# Side-chain changes in a minibinder against an ester cyclase

The binder covered a mixed surface on the ester cyclase of Brevifollis gellanilyticus. Helices and loops presented aromatic and aliphatic side chains there, bordered by acidic residues and by strands with accessible backbone. All structures and binding effects described here were computed, and however plausible, they remain unmeasured.

Target sequence: MTAVRQTCNLAGMSQPLTPRQVATQWFQRIWNERDESTITELMAPDAHGTHEGGVESHGPEDFKNFFRDLIRTFPDMRIELLDTVAEGEKVFVRWKAKGTHQGDNFGITATQQPHEFCGVSWLVVRDGRIVEGGDCWNLHGLISRMAAAA

Starting binder, 71 residues: MKRLDDSDLSLLERQFFATAFEAVEAGLKIEFYEKLIKRKAKTPNGRAKILRYVNKYGPPEARRFFRRVLR

Predicted complex (target, then binder):
Amino acid sequence: MTAVRQTCNLAGMSQPLTPRQVATQWFQRIWNERDESTITELMAPDAHGTHEGGVESHGPEDFKNFFRDLIRTFPDMRIELLDTVAEGEKVFVRWKAKGTHQGDNFGITATQQPHEFCGVSWLVVRDGRIVEGGDCWNLHGLISRMAAAA
Amino acid sequence: MKRLDDSDLSLLERQFFATAFEAVEAGLKIEFYEKLIKRKAKTPNGRAKILRYVNKYGPPEARRFFRRVLR
């Protein structure tokens, strides 16, 4: 059973994290603290994702592999949450990421140059866990800038 | 319930190939992606993983192109 992160109410009874709280913890703990355990803690085992490029993901292991691949490429990556909008079960986050190209990827040898990229992610949260989500960012633009710096 | 054929490539790698497939199908930036994919395919294991993914997921023009390029 995956643990659900919770907060207490006035009566001392714990309650599931809200979609906004889940999104904040997701981005901060994963990308700024490198806390991979957040993925299994906050994502439902059967969660489905739709991501940049129209590619689908299934479950926490897919996202763990994405996390590992991206951190290997940009070991110093940090993310800034620019806007967060929540309504009902849904939360949308506009973000900016920065990192130094220190790991080979995309057929491009590490250039040691800084890069920045922006995007939007969305999550559907039920009982404090992500059950569906996705992102849209400009992967081609990032690859092009990395290749030009090579 | 994972997608059967995702075990060999990460989500980020699959997104990279989705971008490359679109470029080839559109007839745009073909040389750019050809160079990058050839570099990823330098090892026999890397080449085999790429061809397996292209053969299973590549649309018709992308399949023909990358099979020829990675011969």

Every mutation was made in the binder. Each mutant was built from and compared with the incumbent, the best design up to that point.

## 1. Positions 12 and 16

The mutant combining leucine 12 to tryptophan with phenylalanine 16 to methionine had lower predicted affinity than the starting design. In the first helix, Leu12 had nestled among target Phe66, Asp69, Leu70, Phe106, Trp137 and Leu139. Trp12 lost Phe106, while Met16 retained its predecessor's partners, target Phe106 and Ile143. Tryptophan may have been too bulky, but its effect was not isolated.

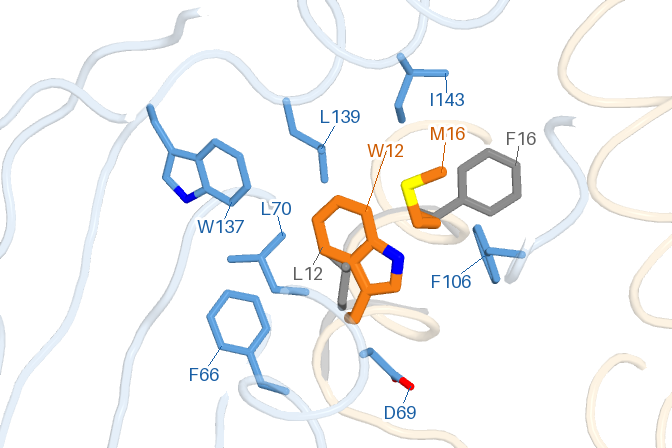
Leucine 12 to tryptophan and phenylalanine 16 to methionine near target Phe66, Phe106 and Ile143, with old side chains gray, new ones orange and target residues blue. In every panel, a dashed line is a polar contact in that particular model; the text goes by what most predictions agree on, which may be fewer bonds.

## 2. Positions 15 and 39

Once glutamine 15 to tyrosine and arginine 39 to threonine were introduced, the design became a weaker binder in the prediction. Gln15 had hydrogen-bonded to the backbone of target Glu52, and Arg39, in the second helix, had rested against target Gly107. The mutant could not be placed reliably. A rigid ring may have been a poor substitute for the flexible amide.

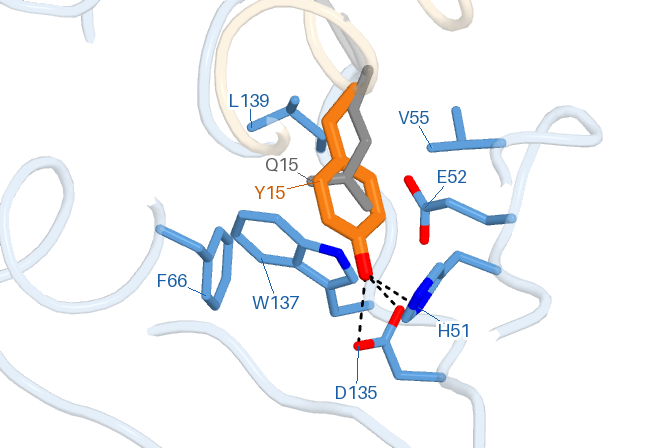
Glutamine 15 to tyrosine near target His51, Glu52 and Val55.

## 3. Positions 14 and 39

With arginine 14 to phenylalanine and arginine 39 to glutamate in place, the binder was predicted to bind far worse. No dependable binding mode emerged. Arg14 had formed a salt bridge with target Asp62 and a hydrogen bond to the backbone of target Glu56. Phenylalanine could supply neither, a likely cost, although the charge reversal at 39 may have contributed.

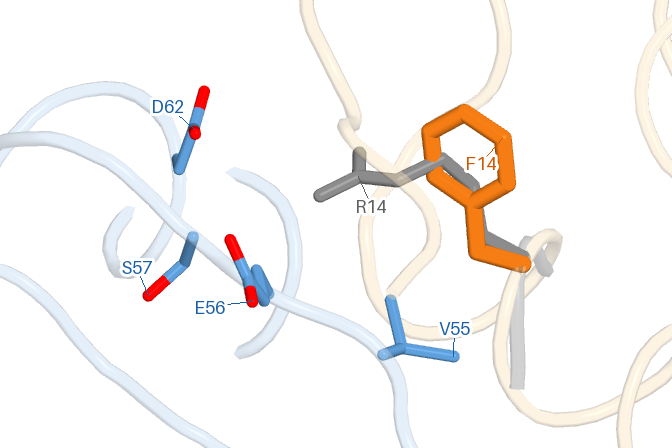
Arginine 14 to phenylalanine near target Val55, Glu56 and Asp62.

## 4. Positions 23 and 68

For the mutant carrying alanine 23 to lysine and arginine 68 to glutamate, binding was expected to be stronger than the incumbent's. Lys23 grazed target His140, which alanine had not steadily reached, while position 68 remained off the interface. Binder Gln15 traded its hydrogen bond to target Glu52 for one to target Trp137. These small shifts did not clearly explain the gain. Both mutations were carried forward.

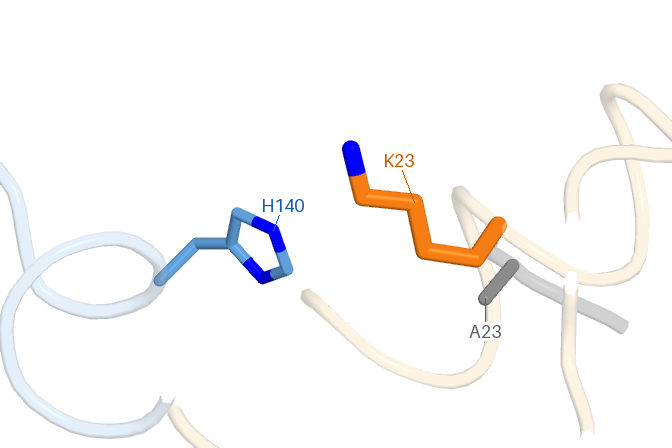
Alanine 23 to lysine beside target His140.

## 5. Positions 4, 11 and 23

As a result of leucine 4 to alanine, leucine 11 to histidine and lysine 23 to arginine, much predicted affinity was lost. Leu4 had touched target His58, and Leu11 had lain against target His51, Ser57 and Phe66. The mutant's position was uncertain. A polar ring at 11 plausibly disrupted hydrophobic packing, though any of the mutations could have mattered.

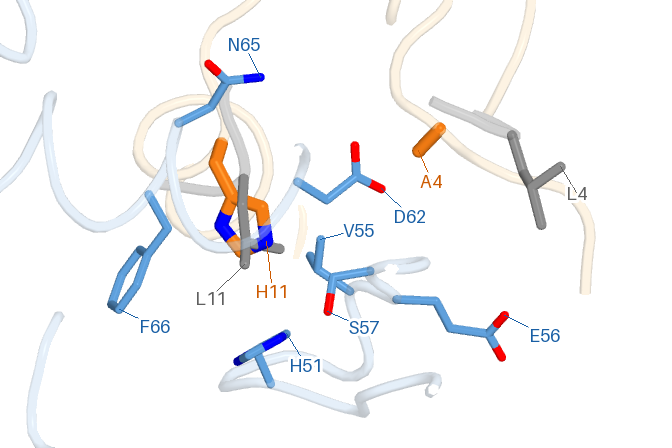
Leucine 11 to histidine and leucine 4 to alanine, with target His51, Ser57 and Phe66.

## 6. Positions 16 and 32

Pairing phenylalanine 16 to methionine with phenylalanine 32 to aspartate gave predicted affinity similar to the incumbent's. Met16 again preserved the contacts at its position. Asp32, in the second helix, exchanged packing against target Ile143, Ser144 and Ala147 for a hydrogen bond to Ser144. Neither ring seemed indispensable, which made Trp12 the likelier liability in mutant 1. The incumbent stayed.

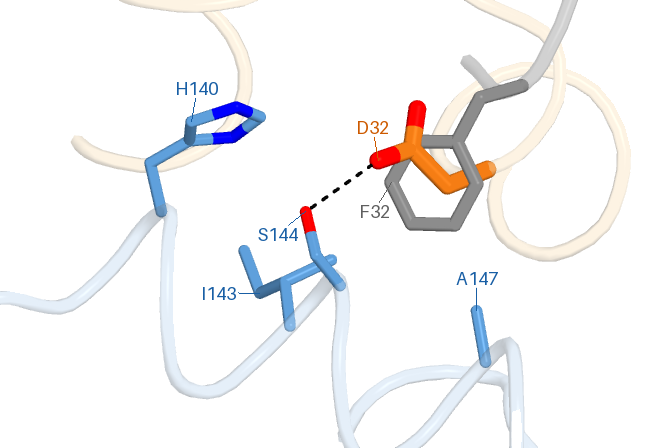
Phenylalanine 32 to aspartate near target Ile143, Ser144 and Ala147.

## 7. Positions 12, 18 and 40

After leucine 12 to glutamate, alanine 18 to histidine and lysine 40 to arginine, the modelled binder became far weaker. It had no reliable placement. Glu12 would have brought a negative charge into a hydrophobic patch beside target Asp69. His18 might also have been crowded where alanine had sat against target Gly53, so the cause was not resolved.

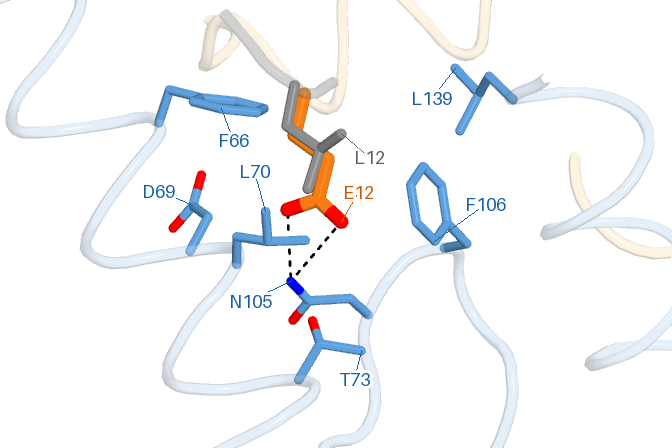
Leucine 12 to glutamate among target Phe66, Asp69, Leu70 and Phe106.

## 8. Position 40

With lysine 40 to leucine alone, the binder was predicted to bind better. Lys40 had leaned on target Phe106, whereas Leu40 only brushed target Gly107. Binder Gln15 also regained its hydrogen bond to the target Glu52 backbone. The mutation clearly accounted for the gain, but its sparse contacts did not show how. An uncharged side chain may have suited this nonpolar stretch of loop. Leu40 was kept.

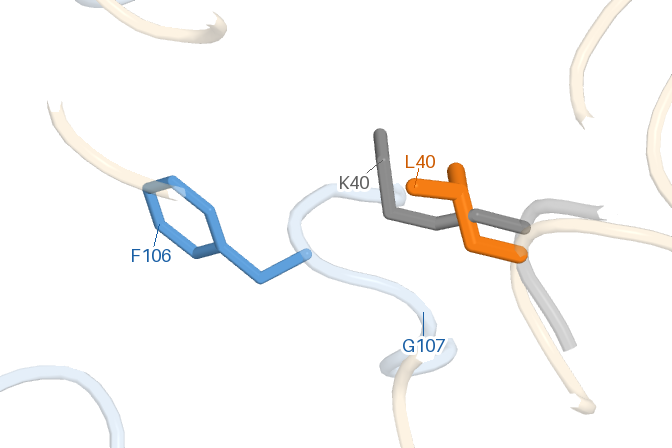
Lysine 40 to leucine beside target Phe106 and Gly107.

## 9. Positions 1, 16 and 33

For methionine 1 to leucine, phenylalanine 16 to leucine and tyrosine 33 to leucine together, expected binding was far weaker than the incumbent's. Position 1 made no lasting contact either way. Leu16 kept target Ile143 but lost Phe106, and Leu33 lost both the packing and the hydrogen bond that tyrosine had made with target His140. The leucines probably lacked the necessary reach.

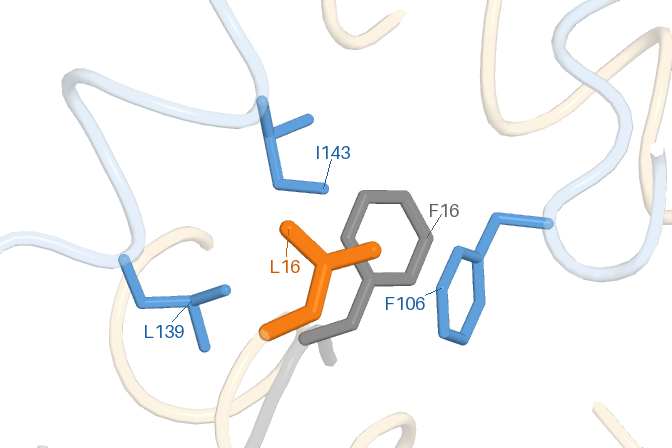
Phenylalanine 16 to leucine near target Phe106, Leu139 and Ile143.

## 10. Positions 13, 14 and 39

Glutamate 13 to arginine, arginine 14 to methionine and arginine 39 to histidine together caused a large loss of predicted affinity. The complex could not be modelled with confidence. Arg13 removed a negative charge near target Asp69, which might have helped, but Met14 could not form the salt bridge to target Asp62. As in mutant 3, positions 14 and 39 changed together, so the importance of Arg14 remained an inference.

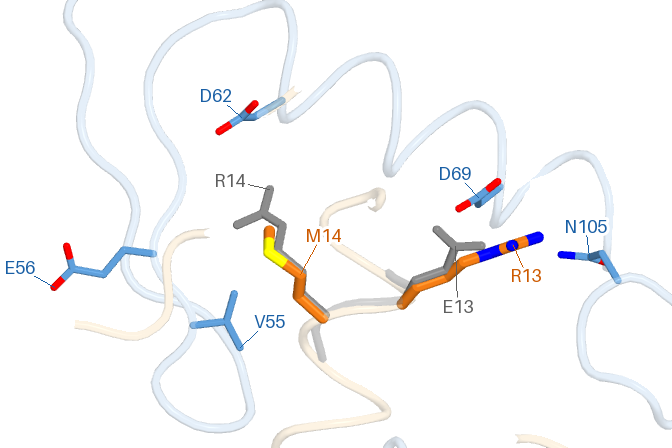
Arginine 14 to methionine and glutamate 13 to arginine, with target Glu56, Asp62 and Asp69.

## 11. Positions 11 and 16

The mutant with leucine 11 to valine and phenylalanine 16 to tyrosine had far lower predicted affinity. Although both changes were conservative, its orientation on the target was unresolved. Valine is shorter, less favorable in helices, and may have fallen short of target Phe66. The hydroxyl of Tyr16 may have fitted poorly by target Phe106 and Ile143.

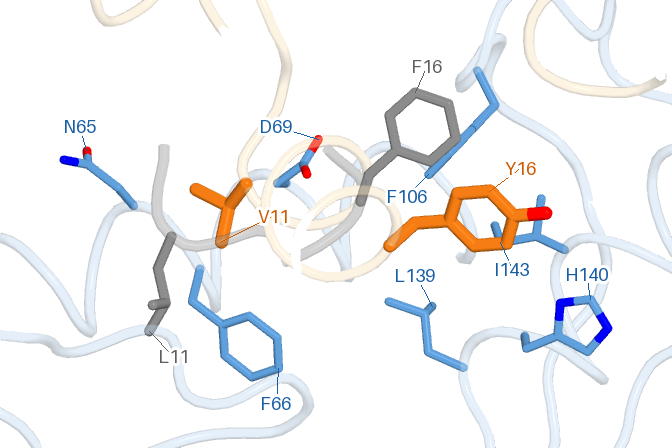
Leucine 11 to valine and phenylalanine 16 to tyrosine near target Phe66, Phe106 and Ile143.

## 12. Positions 29 and 39

Once lysine 29 to alanine and arginine 39 to asparagine were introduced, the design became a tighter binder by prediction. Ala29, in a loop, retained only a trace of the lysine's contact with target His140. Asn39 still lay against target Gly107 and added a hydrogen bond to its backbone. A short amide suits a glycine's accessible backbone, although the credit could not be divided. Both mutations joined the incumbent.

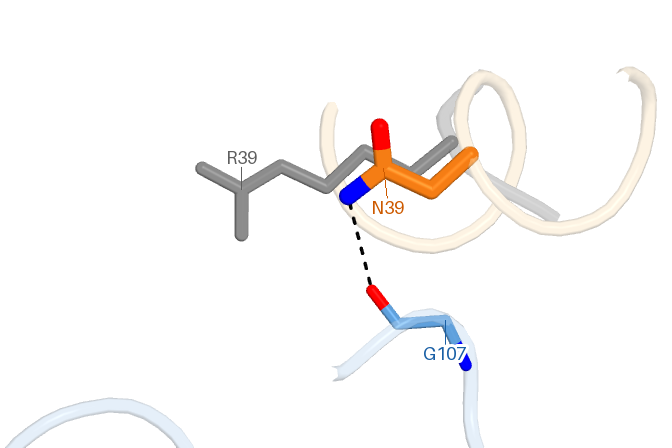
Arginine 39 to asparagine beside target Gly107.

## 13. Position 10

With serine 10 to threonine in place, predicted binding was about the same. This loop residue kept its hydrogen bond to target Asp69 and its contact with target Asn65, consistent with the retained hydroxyl. It added packing against Asp69, while the backbone of binder Leu11 lost a hydrogen bond to Asn65. The mutant was not adopted.

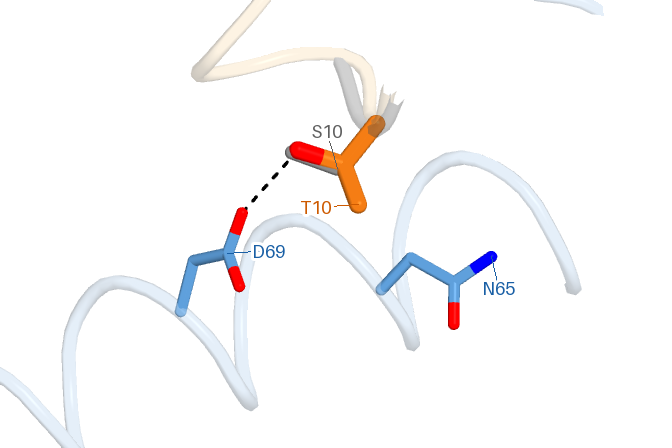
Serine 10 to threonine near target Asn65 and Asp69.

## 14. Positions 7, 10 and 32

For serine 7 to glycine, serine 10 to threonine and phenylalanine 32 to leucine combined, binding was expected to be stronger than the incumbent's. Position 7 had no steady partner before or after, and Thr10 behaved as before. Leu32 lost target Ile143 and only skimmed target His140, Ser144 and Ala147. Since Thr10 alone had been neutral, the gain probably involved Gly7 or Leu32, but the contacts did not explain it. All three were carried forward.

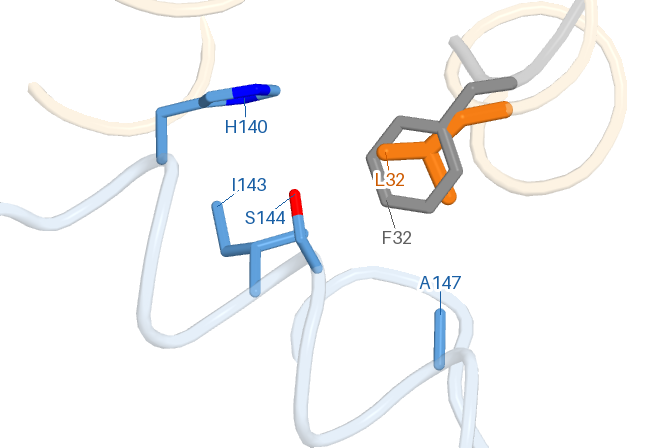
Phenylalanine 32 to leucine near target His140, Ile143, Ser144 and Ala147.

## 15. Positions 13 and 15

As a result of glutamate 13 to tyrosine and glutamine 15 to methionine, predicted affinity fell sharply. No trustworthy arrangement was found. Glu13 had scarcely met target Asp69, whereas Gln15 had packed against target Glu52 and Val55 and hydrogen-bonded to the Glu52 backbone. Methionine lacks that donor group. Together with mutant 2, this suggested a role for the amide without isolating it.

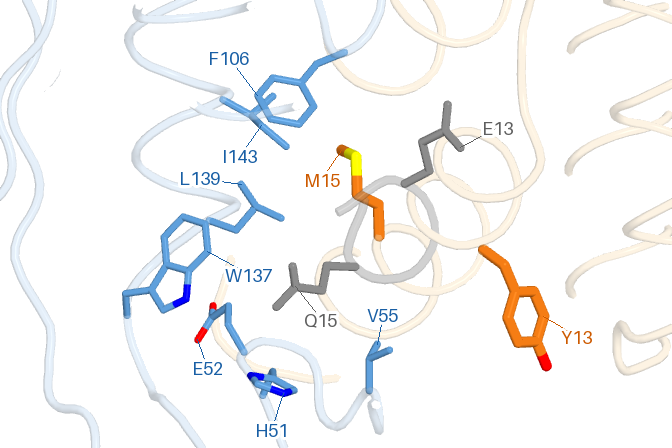
Glutamine 15 to methionine and glutamate 13 to tyrosine, overlaid on the earlier design's pose near target Glu52, Val55 and Phe106.

## 16. Positions 6 and 17

Combining aspartate 6 to lysine with phenylalanine 17 to leucine left predicted affinity similar to the incumbent's. Neither the loop position 6 nor the helical position 17 engaged the target steadily, before or after, which probably explained why even a charge reversal mattered little. The incumbent was retained.

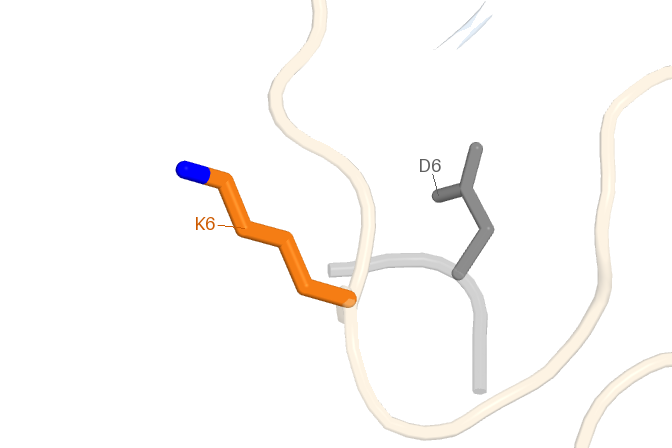
Aspartate 6 to lysine, with the old binder overlaid on the new pose and no target residue near enough to draw.

## 17. Positions 12 and 40

With leucine 12 to tryptophan and leucine 40 to tryptophan introduced, the modelled binder became weaker. Trp12 kept the leucine's partners and also reached target Thr73, Trp137 and Leu139, while Trp40 held target Phe106 but lost Gly107. Broader contact at 12 thus brought no net benefit. Both Trp12 mutants fared worse, suggesting a size limit, although each carried another mutation.

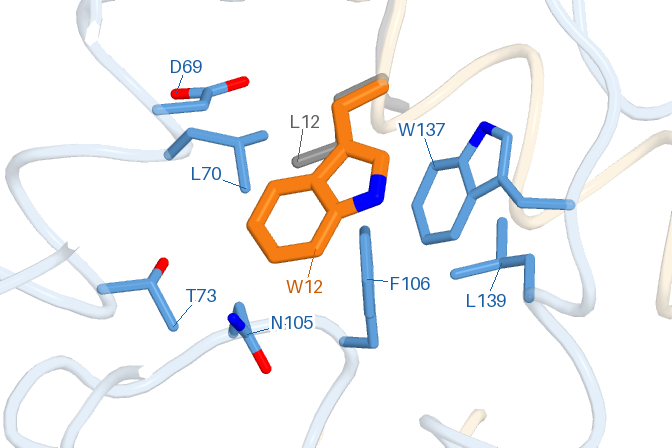
Leucine 12 to tryptophan among target Leu70, Thr73, Phe106, Trp137 and Leu139.

## The final design and the target's preferences

Mutant 14 was the best overall, with a confidently modelled interface and far better predicted binding than the start. It had acquired Gly7, Thr10, Lys23, Ala29, Leu32, Asn39, Leu40 and Glu68.

Final binder: MKRLDDGDLTLLERQFFATAFEKVEAGLAIELYEKLIKNLAKTPNGRAKILRYVNKYGPPEARRFFREVLR

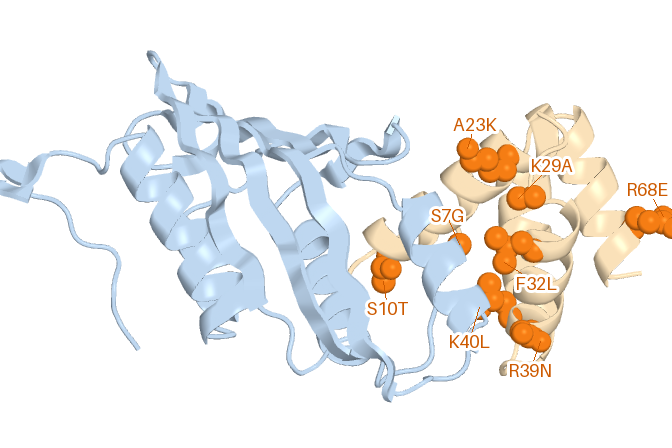
The final complex, with the target pale blue, the binder pale orange and side chains that differ from the start as orange spheres.

The predictions favored a hydrophobic core on the binder's first helix: leucines at 11 and 12 against target Phe66, and phenylalanine, or possibly methionine, at 16 against target Phe106 and Ile143. Around it they favored a hydroxyl at binder position 10 for target Asp69, Arg14 for target Asp62, Gln15 for the target Glu52 backbone, and a small residue at 18 facing target Gly53. On the second helix, they favored Tyr33 against target His140, with Asn39 and Leu40 along the target's Phe106–Gly107 loop. Binder position 32 was permissive.

Most of these preferences were inferred from combined mutations. With that caveat, the predictions argued against polar or differently sized residues at binder positions 11 and 12, leucine or tyrosine at 16, and removing the hydrogen-bonding groups at 14, 15 and 33.